The binder covered a surface of the target, a YopX protein domain-containing protein from Clostridium botulinum, made up of the start of the chain, an exposed strand edge and a neighbouring patch of nonpolar side chains. The binder, a 66-residue minibinder, laid its second strand along that edge and its second helix over the patch. All structures and binding outcomes here were computed predictions, not experimental measurements.

Target sequence: MRKIKFRAWDKIDEKIREVTLIDFEYKKVKLLNDYTDESYLRNFEEVILLEYTGLKDVNNKEFYEGDILHIEIKDKKIKNKIIASSNEVVEHKGYKFGVVWGGHRDFIGLDGFYNTTFKVIGNVYEDSKLLQEG

Starting binder: MEEGYLPISDFDDEEGRKFLDKLLEMAKTSSVEEIKKYVREYIKKHGIEIYPPKNEDNQLILRFPD

Here is the predicted structure of the unmutated complex.
């Protein structure tokens, strides 16, 4: 059982905000400013909606579309041996969440990883430099 | 001001996600009236009951013209 929830990149404030309302009548999104504890509205074109994946990282942090994951695949036999790692952006294609992975750069659903840890290290809107580390 | 709430129940995460994805696509491409019609048809077809949102953390509220 998974909650359906969103964050948004606010293009005006250049901040990631929690989404509390999506209004299809007026085509607006209500965003929460965590610092002020005040809500405000944006038009749909002023935000990028970022969907919750339903998953938590190794630190129990919920992660979303647009987050950057440090991904480590572990050896099945040698305890704690990392056999592959990379920093990748969580993408939403169709109804699946996944990353572009490996030398062939195929889209792999998050449910297709085994013996693997995910760690949220940032997001693509604020922290794009992290993708260069690998 | 007209209000309609559609809390996503626990009936099927895959079905609820598909519905929301379509709504969000329609918000970019479709009129409010088309969205209203789609929501009404989806609710009827799938037998979904509309309830007020429960007081739960991080609950998303969807508002529709009605």
């Amino acid at each position: 059982m998974r909650k359906i929830k969103f964050r948004a990149w606010d293009k005006i404030d250049e901040k990631i905000r929690e989404v509390t309302l999506i209004d299809f009548e007026y085509k607006k999104v209500k965003l929460l400013n965590d610092y002020t504890d005040e809500s405000y509205l944006r038009n749909f074109e002023e935000v990028i909606l970022l969907e919750y994946t339903g998953l938590k990282d190794v630190n129990n942090k919920e992660f979303y579309e647009g987050d950057i994951l440090h991904i480590e695949i572990k050896d099945k036999k040698i305890k704690n041996k990392i056999i592959a790692s990379s920093n990748e952006v969580v993408e939403h294609k169709g109804y699946k969440f996944g990353v572009v992975w490996g030398g062939h750069r195929d889209f792999i659903g998050l449910d297709g990883f085994y013996n693997t840890t995910f760690k949220v290290i940032g997001n693509v809107y604020e922290d794009s430099k992290l993708l260069q580390e690998g | 001001m007209e209000e309609g709430y559609l809390p996503i129940s626990d009936f099927d995460d895959e079905e609820g996600r598909k519905f929301l994805d379509k709504l969000l696509e329609m918000a970019k491409t479709s009129s409010v009236e088309e969205i209203k019609k789609y929501v009404r048809e989806y609710i009827k077809k799938h037998g979904i009951e509309i309830y007020p949102p429960k007081n739960e953390d991080n609950q998303l509220i969807l508002r529709f013209p009605d």

Each step added substitutions to the incumbent, the best design up to that point, and was judged against it.

## Step 1: S30Q+F64D

Modeling suggested that, upon S30Q+F64D, the binder lost affinity for the target. Both positions lay in binder loops, where Ser30 had made a backbone hydrogen bond to target Lys27 and Phe64 had rested against target Phe24. The variant could not be placed reliably, so its contacts were unknown. Putting a carboxylate where one aromatic ring had met another was a plausible cause, though not an isolated one.

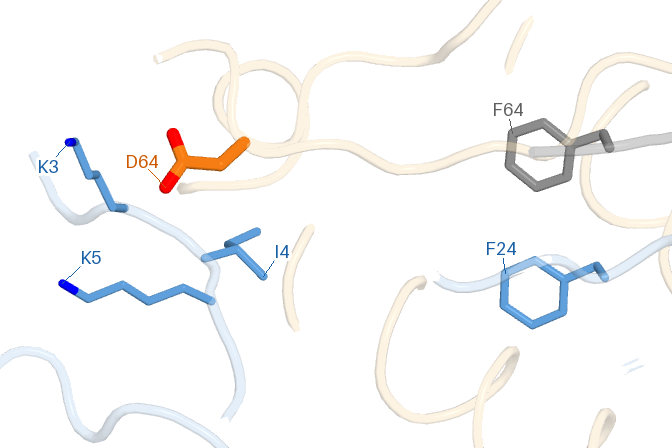
F64D near target Lys3, Ile4, Lys5 and Phe24, with the variant laid onto the earlier pose; old side chains are gray, new ones orange and target residues blue. In every panel, a dashed line is a polar contact in that particular model; the text counts only contacts that most of the models share.

## Step 2: D12E+I61Y

With D12E+I61Y installed, the design was predicted to be a superior binder, and it became the incumbent. In the binder's first helix, Asp12 had made no lasting contact. Glu12, one methylene longer, reached target Lys3 and Ile4 and hydrogen-bonded to the Ile4 backbone. On the second strand, Tyr61 kept the backbone bonds to target Thr20 and Ile22 but gave up Ile61's contact with target Leu21, which binder Tyr5 now touched. The glutamate's reach was the likelier benefit.

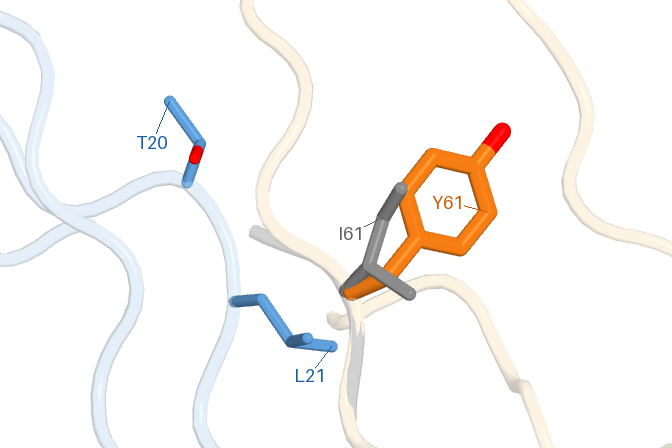
I61Y beside target Thr20 and Leu21.

## Step 3: L23Q+L24M

L23Q+L24M in the binder was computed to weaken binding greatly. In the second helix, Leu23 had lain against target Phe24, and Leu24 against target Phe6, Ile22 and Phe24. No trustworthy pose emerged for the variant. A polar amide and a more flexible chain probably matched this greasy patch less well than the leucines.

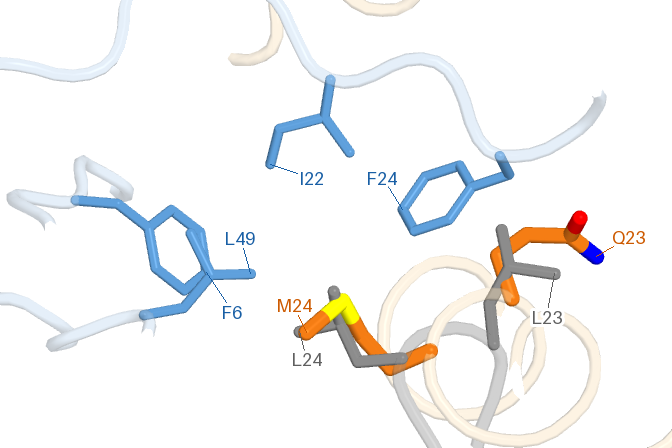
L23Q+L24M with target Phe6, Ile22, Phe24 and Leu49.

## Step 4: L23H+L24F

Upon L23H+L24F, modeled affinity fell sharply. Rings now replaced the same two leucines, and again the binder's position was uncertain. Phenylalanine is amply hydrophobic, so perhaps shape mattered at position 24, or the more polar histidine was poorly tolerated at 23.

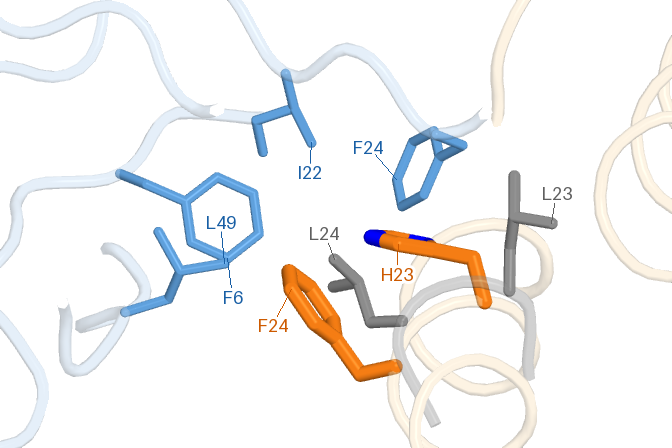
L23H+L24F with target Phe6, Ile22, Phe24 and Leu49.

## Step 5: M1Q+L60T

With M1Q+L60T installed, the design was expected to bind better, and both substitutions were kept. The binder's first residue had no stable target contact in either form. On the second strand, Leu60 had touched target Phe6 and Val19 through Ile22. Thr60 lay only against Thr20 but added a hydrogen bond to the Val19 backbone. Threonine favors strands and carries a hydroxyl, which may have suited this exposed edge. Elsewhere, binder Glu12 reached target Met1 and binder Leu20 reached target Phe24, while binder Asp21 left target Tyr95.

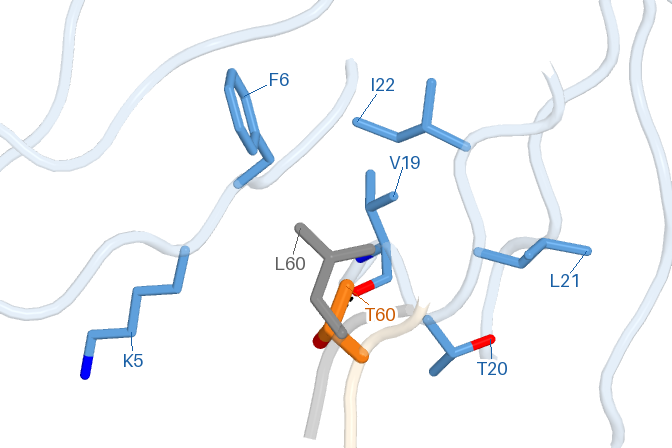
L60T with target Lys5, Phe6, Val19, Thr20, Leu21 and Ile22.

## Step 6: R17H+I50P

R17H+I50P in the binder strengthened predicted binding, giving a new incumbent. Arg17, in the second helix, had rested on target Ile4. His17 kept that contact, packed against target Arg2 and hydrogen-bonded to both its side chain and its backbone. A compact, mostly neutral ring plausibly made a better neighbour for arginine than another positive charge. Binder Glu12 also gained a backbone pairing with Arg2, although binder Leu24 lost target Ile22. Loop position 50 made no lasting target contact, but an indirect effect of proline remained possible.

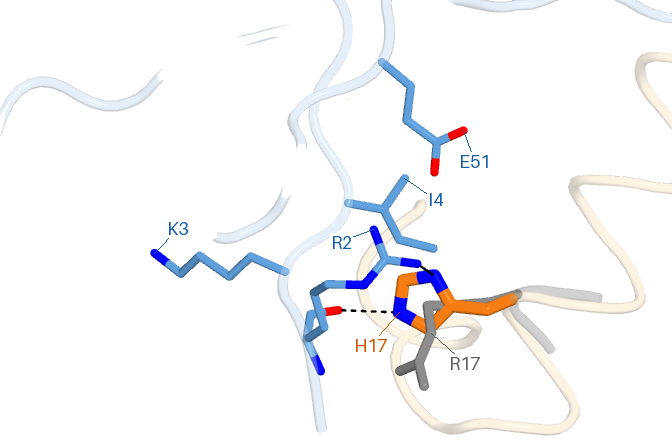
R17H with target Arg2, Lys3, Ile4 and Glu51.

## Step 7: V32P+Q59D

Modeling suggested that, upon V32P+Q59D, the binder lost affinity. Val32, in the third helix, had grazed target Phe24, Glu25 and Lys27, whereas Pro32 held none of them. Loop residue 59 only brushed target Thr20 in either form. Binder Ser30 lost its backbone bond to target Lys27, perhaps because the rigid proline reshaped the nearby chain.

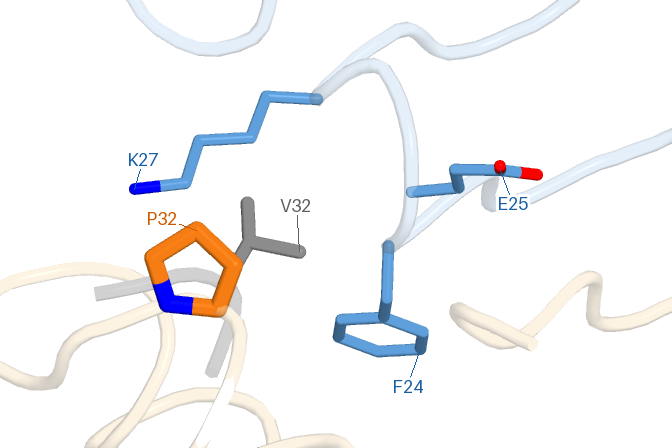
V32P near target Phe24, Glu25 and Lys27.

## Step 8: F11I+H17S

With F11I+H17S installed, the design was predicted to be a far inferior binder. Position 11, in the first helix, merely exchanged a faint contact with target Ile4 for one with Met1. Ser17 lost histidine's hydrogen bonds and packing at target Arg2 and Ile4, touching target Tyr95 instead. The whole binder shifted, and despite some new contacts, its Glu12 no longer paired with the Arg2 backbone. Serine was probably too short to hold this end of the target.

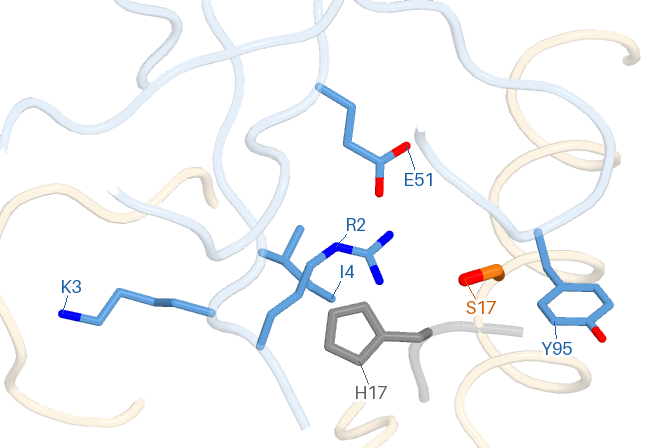
H17S with target Arg2, Lys3, Ile4, Glu51 and Tyr95.

## Step 9: L23Y+F64K

L23Y+F64K in the binder was computed to weaken binding severely. Tyr23 kept leucine's contact with target Phe24, bonded to its backbone and reached target Ile22, but Lys64 gave up the contact that phenylalanine had made with Phe24. Binder Glu12 lost target Arg2 and binder Leu20 lost target Phe6. New contacts, including a salt bridge from binder Lys36 to target Glu25, evidently did not compensate.

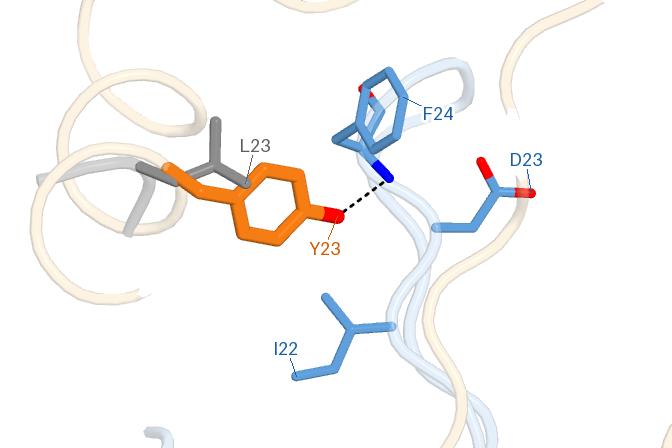
L23Y with target Ile22, Asp23 and Phe24.

## Step 10: E12D+L62R

Upon E12D+L62R, modeled affinity dropped steeply. Glu12 had spanned target Met1 through Ile4, and Leu62, on the second strand, had lain against target Ile22. The variant had no dependable pose. Aspartate restored the shorter side chain that had earlier failed to reach the target, while arginine brought charge to a nonpolar contact, so either could have been responsible.

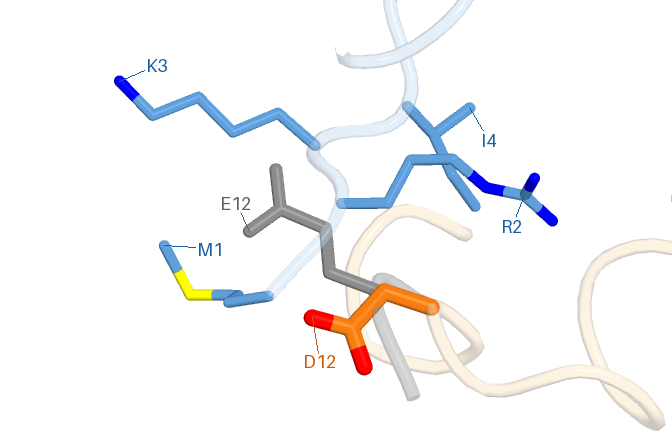
E12D with target Met1, Arg2, Lys3 and Ile4.

## Step 11: D21E+E56D

With D21E+E56D installed, the design was predicted to be a roughly equivalent binder, and the incumbent stayed. Asp21, in the second helix, had sat near the like charge of target Glu51. The longer Glu21 hydrogen-bonded to target His92 and touched Tyr95, while loop residue 56 remained uninvolved. The contacts did not explain why these additions brought no clear gain.

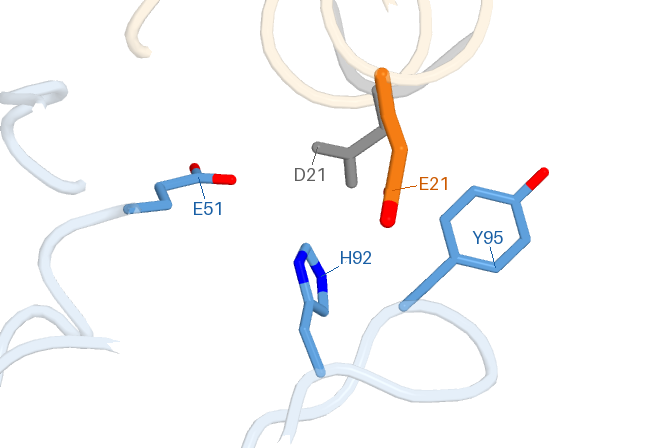
D21E with target Glu51, His92 and Tyr95.

## Step 12: T60W+F64L

T60W+F64L in the binder greatly weakened predicted binding. Trp60 still touched target Thr20 but lost threonine's hydrogen bond to the Val19 backbone. Leu64 preserved a contact with target Phe24, while binder Ile8 lost target Phe6. The result fitted a preference for a small polar residue at 60, although the missing ring at 64 could also have contributed.

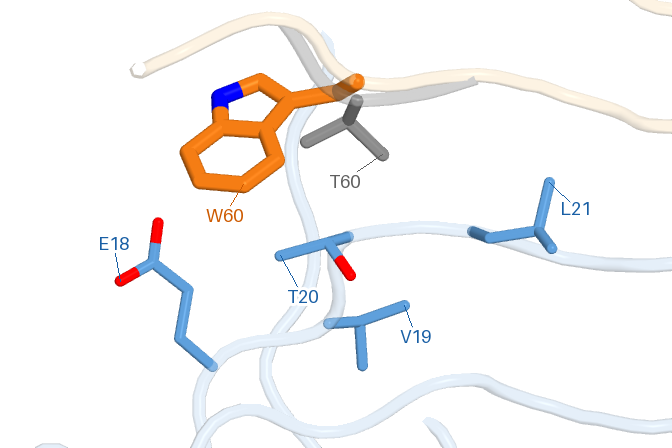
T60W with target Glu18, Val19, Thr20 and Leu21.

## Step 13: I8L+D13S

Modeling suggested that, upon I8L+D13S, the binder lost affinity. Leu8, in the first helix, met target Ile4 and Phe6 just as isoleucine had, and loop residue 13 only skimmed target Met1 either way. The visible losses lay elsewhere: binder Glu12's backbone pairing with target Arg2, and binder Leu20's contact with target Phe24. Which substitution caused them was unclear.

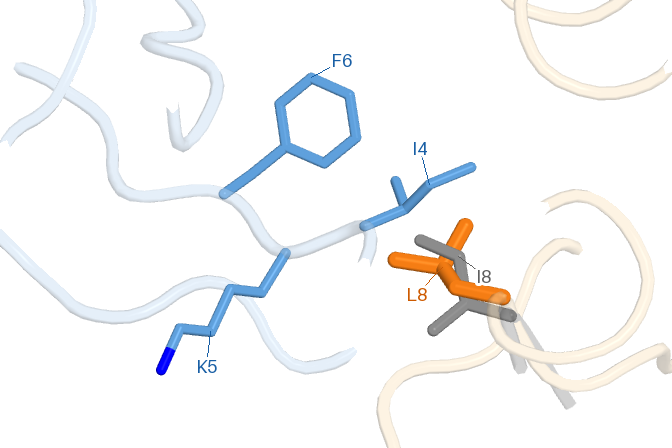
I8L with target Ile4, Lys5 and Phe6.

## Step 14: L23F+A27G

With L23F+A27G installed, the design was expected to bind far less well. In the second helix, Phe23 still met target Phe24. Ala27, however, had nestled against target Phe24 and Phe44 and made a backbone bond to Lys27, whereas Gly27 only grazed Lys27 and Phe44. Binder Leu20 also lost Phe24, though binder Lys18 gained target Tyr95. Glycine removes a methyl group and tends to loosen helices, and both effects may have mattered.

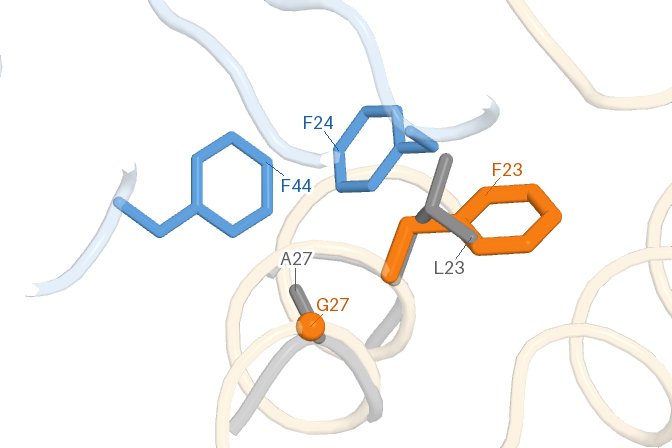
L23F+A27G with target Phe24 and Phe44.

## Step 15: E12N+R63W

E12N+R63W in the binder was computed to weaken binding greatly. Asn12 retained only the hydrogen bond to the target Ile4 backbone. On the second strand, Trp63 kept the backbone pairing with target Ile22 and Phe24, still touched Asp23 and hydrogen-bonded to Glu25. Being neutral, it lost arginine's salt bridges to Asp23 and Glu25, and the contact with target Tyr26 disappeared too. Both substitutions removed a charge that had complemented the nearby target surface, a likely reason for the decline.

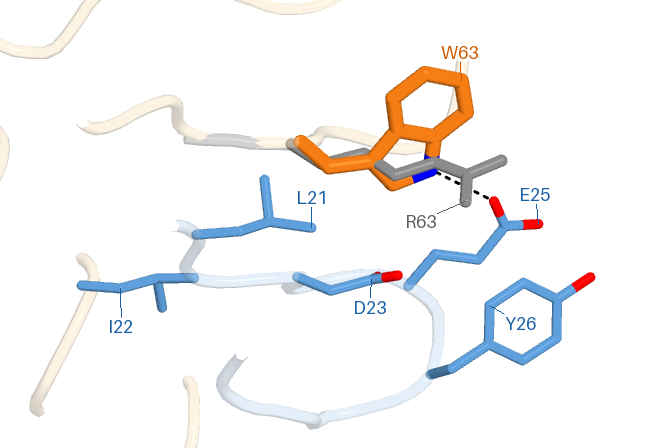
R63W with target Leu21, Ile22, Asp23, Glu25 and Tyr26.

## Step 16: L6Y+I8L+S30K

Upon L6Y+I8L+S30K, the binder gained modeled affinity, and all three substitutions were carried forward. Position 6, on the first strand, had no stable target contact before or after. Leu8 kept target Ile4 and Phe6, and Lys30 kept the backbone bond to target Lys27. Binder Lys18 gained target Tyr95 while binder Leu20 lost target Phe24. These small changes did not account for the gain, and I8L had now appeared in both a losing and a winning variant.

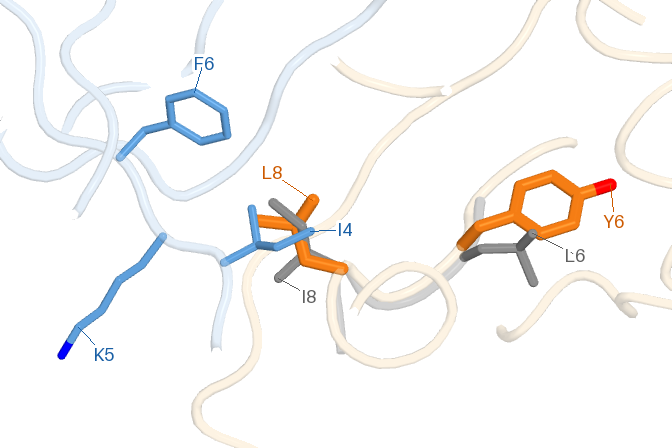
L6Y+I8L with target Ile4, Lys5 and Phe6.

## Step 17: D13W+V32R+L62Y

With D13W+V32R+L62Y installed, the design was predicted to be a much poorer binder. Asp13 had scarcely reached target Met1, whereas Trp13 spread across target Arg2, Lys3, Ile4, Thr53 and Gly54. Arg32 touched target Glu25 as valine had. Tyr62 kept target Ile22, added Phe6 and bonded to the Ile4 backbone. Yet the binder moved: its Leu8 lost Ile4 and Phe6, and its Glu12 lost the Arg2 pairing. The bulky rings may have won their contacts by displacing more useful ones.

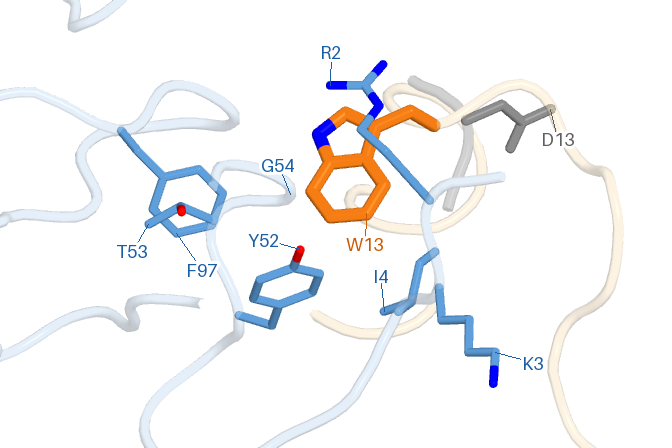
D13W with target Arg2, Lys3, Ile4, Tyr52, Thr53, Gly54 and Phe97, with the old binder laid onto the new pose.

## What the predictions favored

The best design overall was the incumbent from step 16, carrying M1Q+L6Y+I8L+D12E+R17H+S30K+I50P+L60T+I61Y. It was predicted to bind far better than the starting design, with a confidently modeled interface.

Final binder: QEEGYYPLSDFEDEEGHKFLDKLLEMAKTKSVEEIKKYVREYIKKHGIEPYPPKNEDNQTYLRFPD

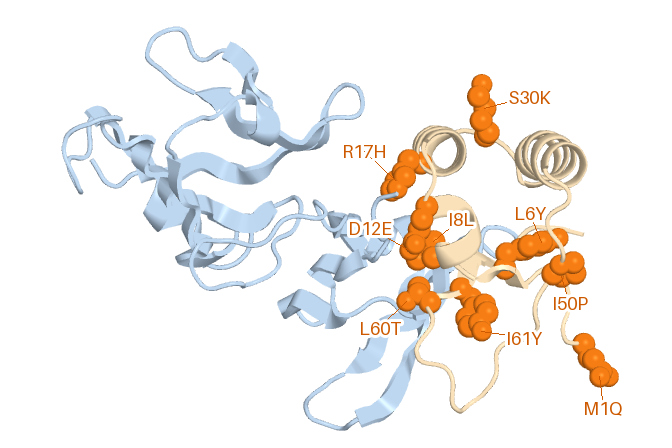
The whole final complex, with the target pale blue, the binder pale orange and side chains that differ from the start as orange spheres.

Because substitutions always came in groups, preferences at single positions remained inferences. At target Arg2 through Ile4, the predictions favored a long acidic side chain at binder position 12 and a compact hydrogen-bonding ring at 17, namely glutamate and histidine. Over target Ile4, Phe6, Phe24 and Phe44, they favored aliphatic binder residues: leucine or isoleucine at 8, leucines at 20, 23 and 24, and a small alanine at 27, with Phe64 and Pro65 also covering target Phe24.

Along the target's strand edge, they favored backbone pairing through binder residues 61 and 63, a small hydroxyl at 60, leucine at 62, and arginine at 63 facing target Asp23 and Glu25. Best avoided were shorter side chains at 12 or 17, polar or aromatic replacements for the leucines at 23 and 24, glycine at 27, proline at 32, charge at 62 or 64, and bulky rings whose new contacts came at the cost of the established pose.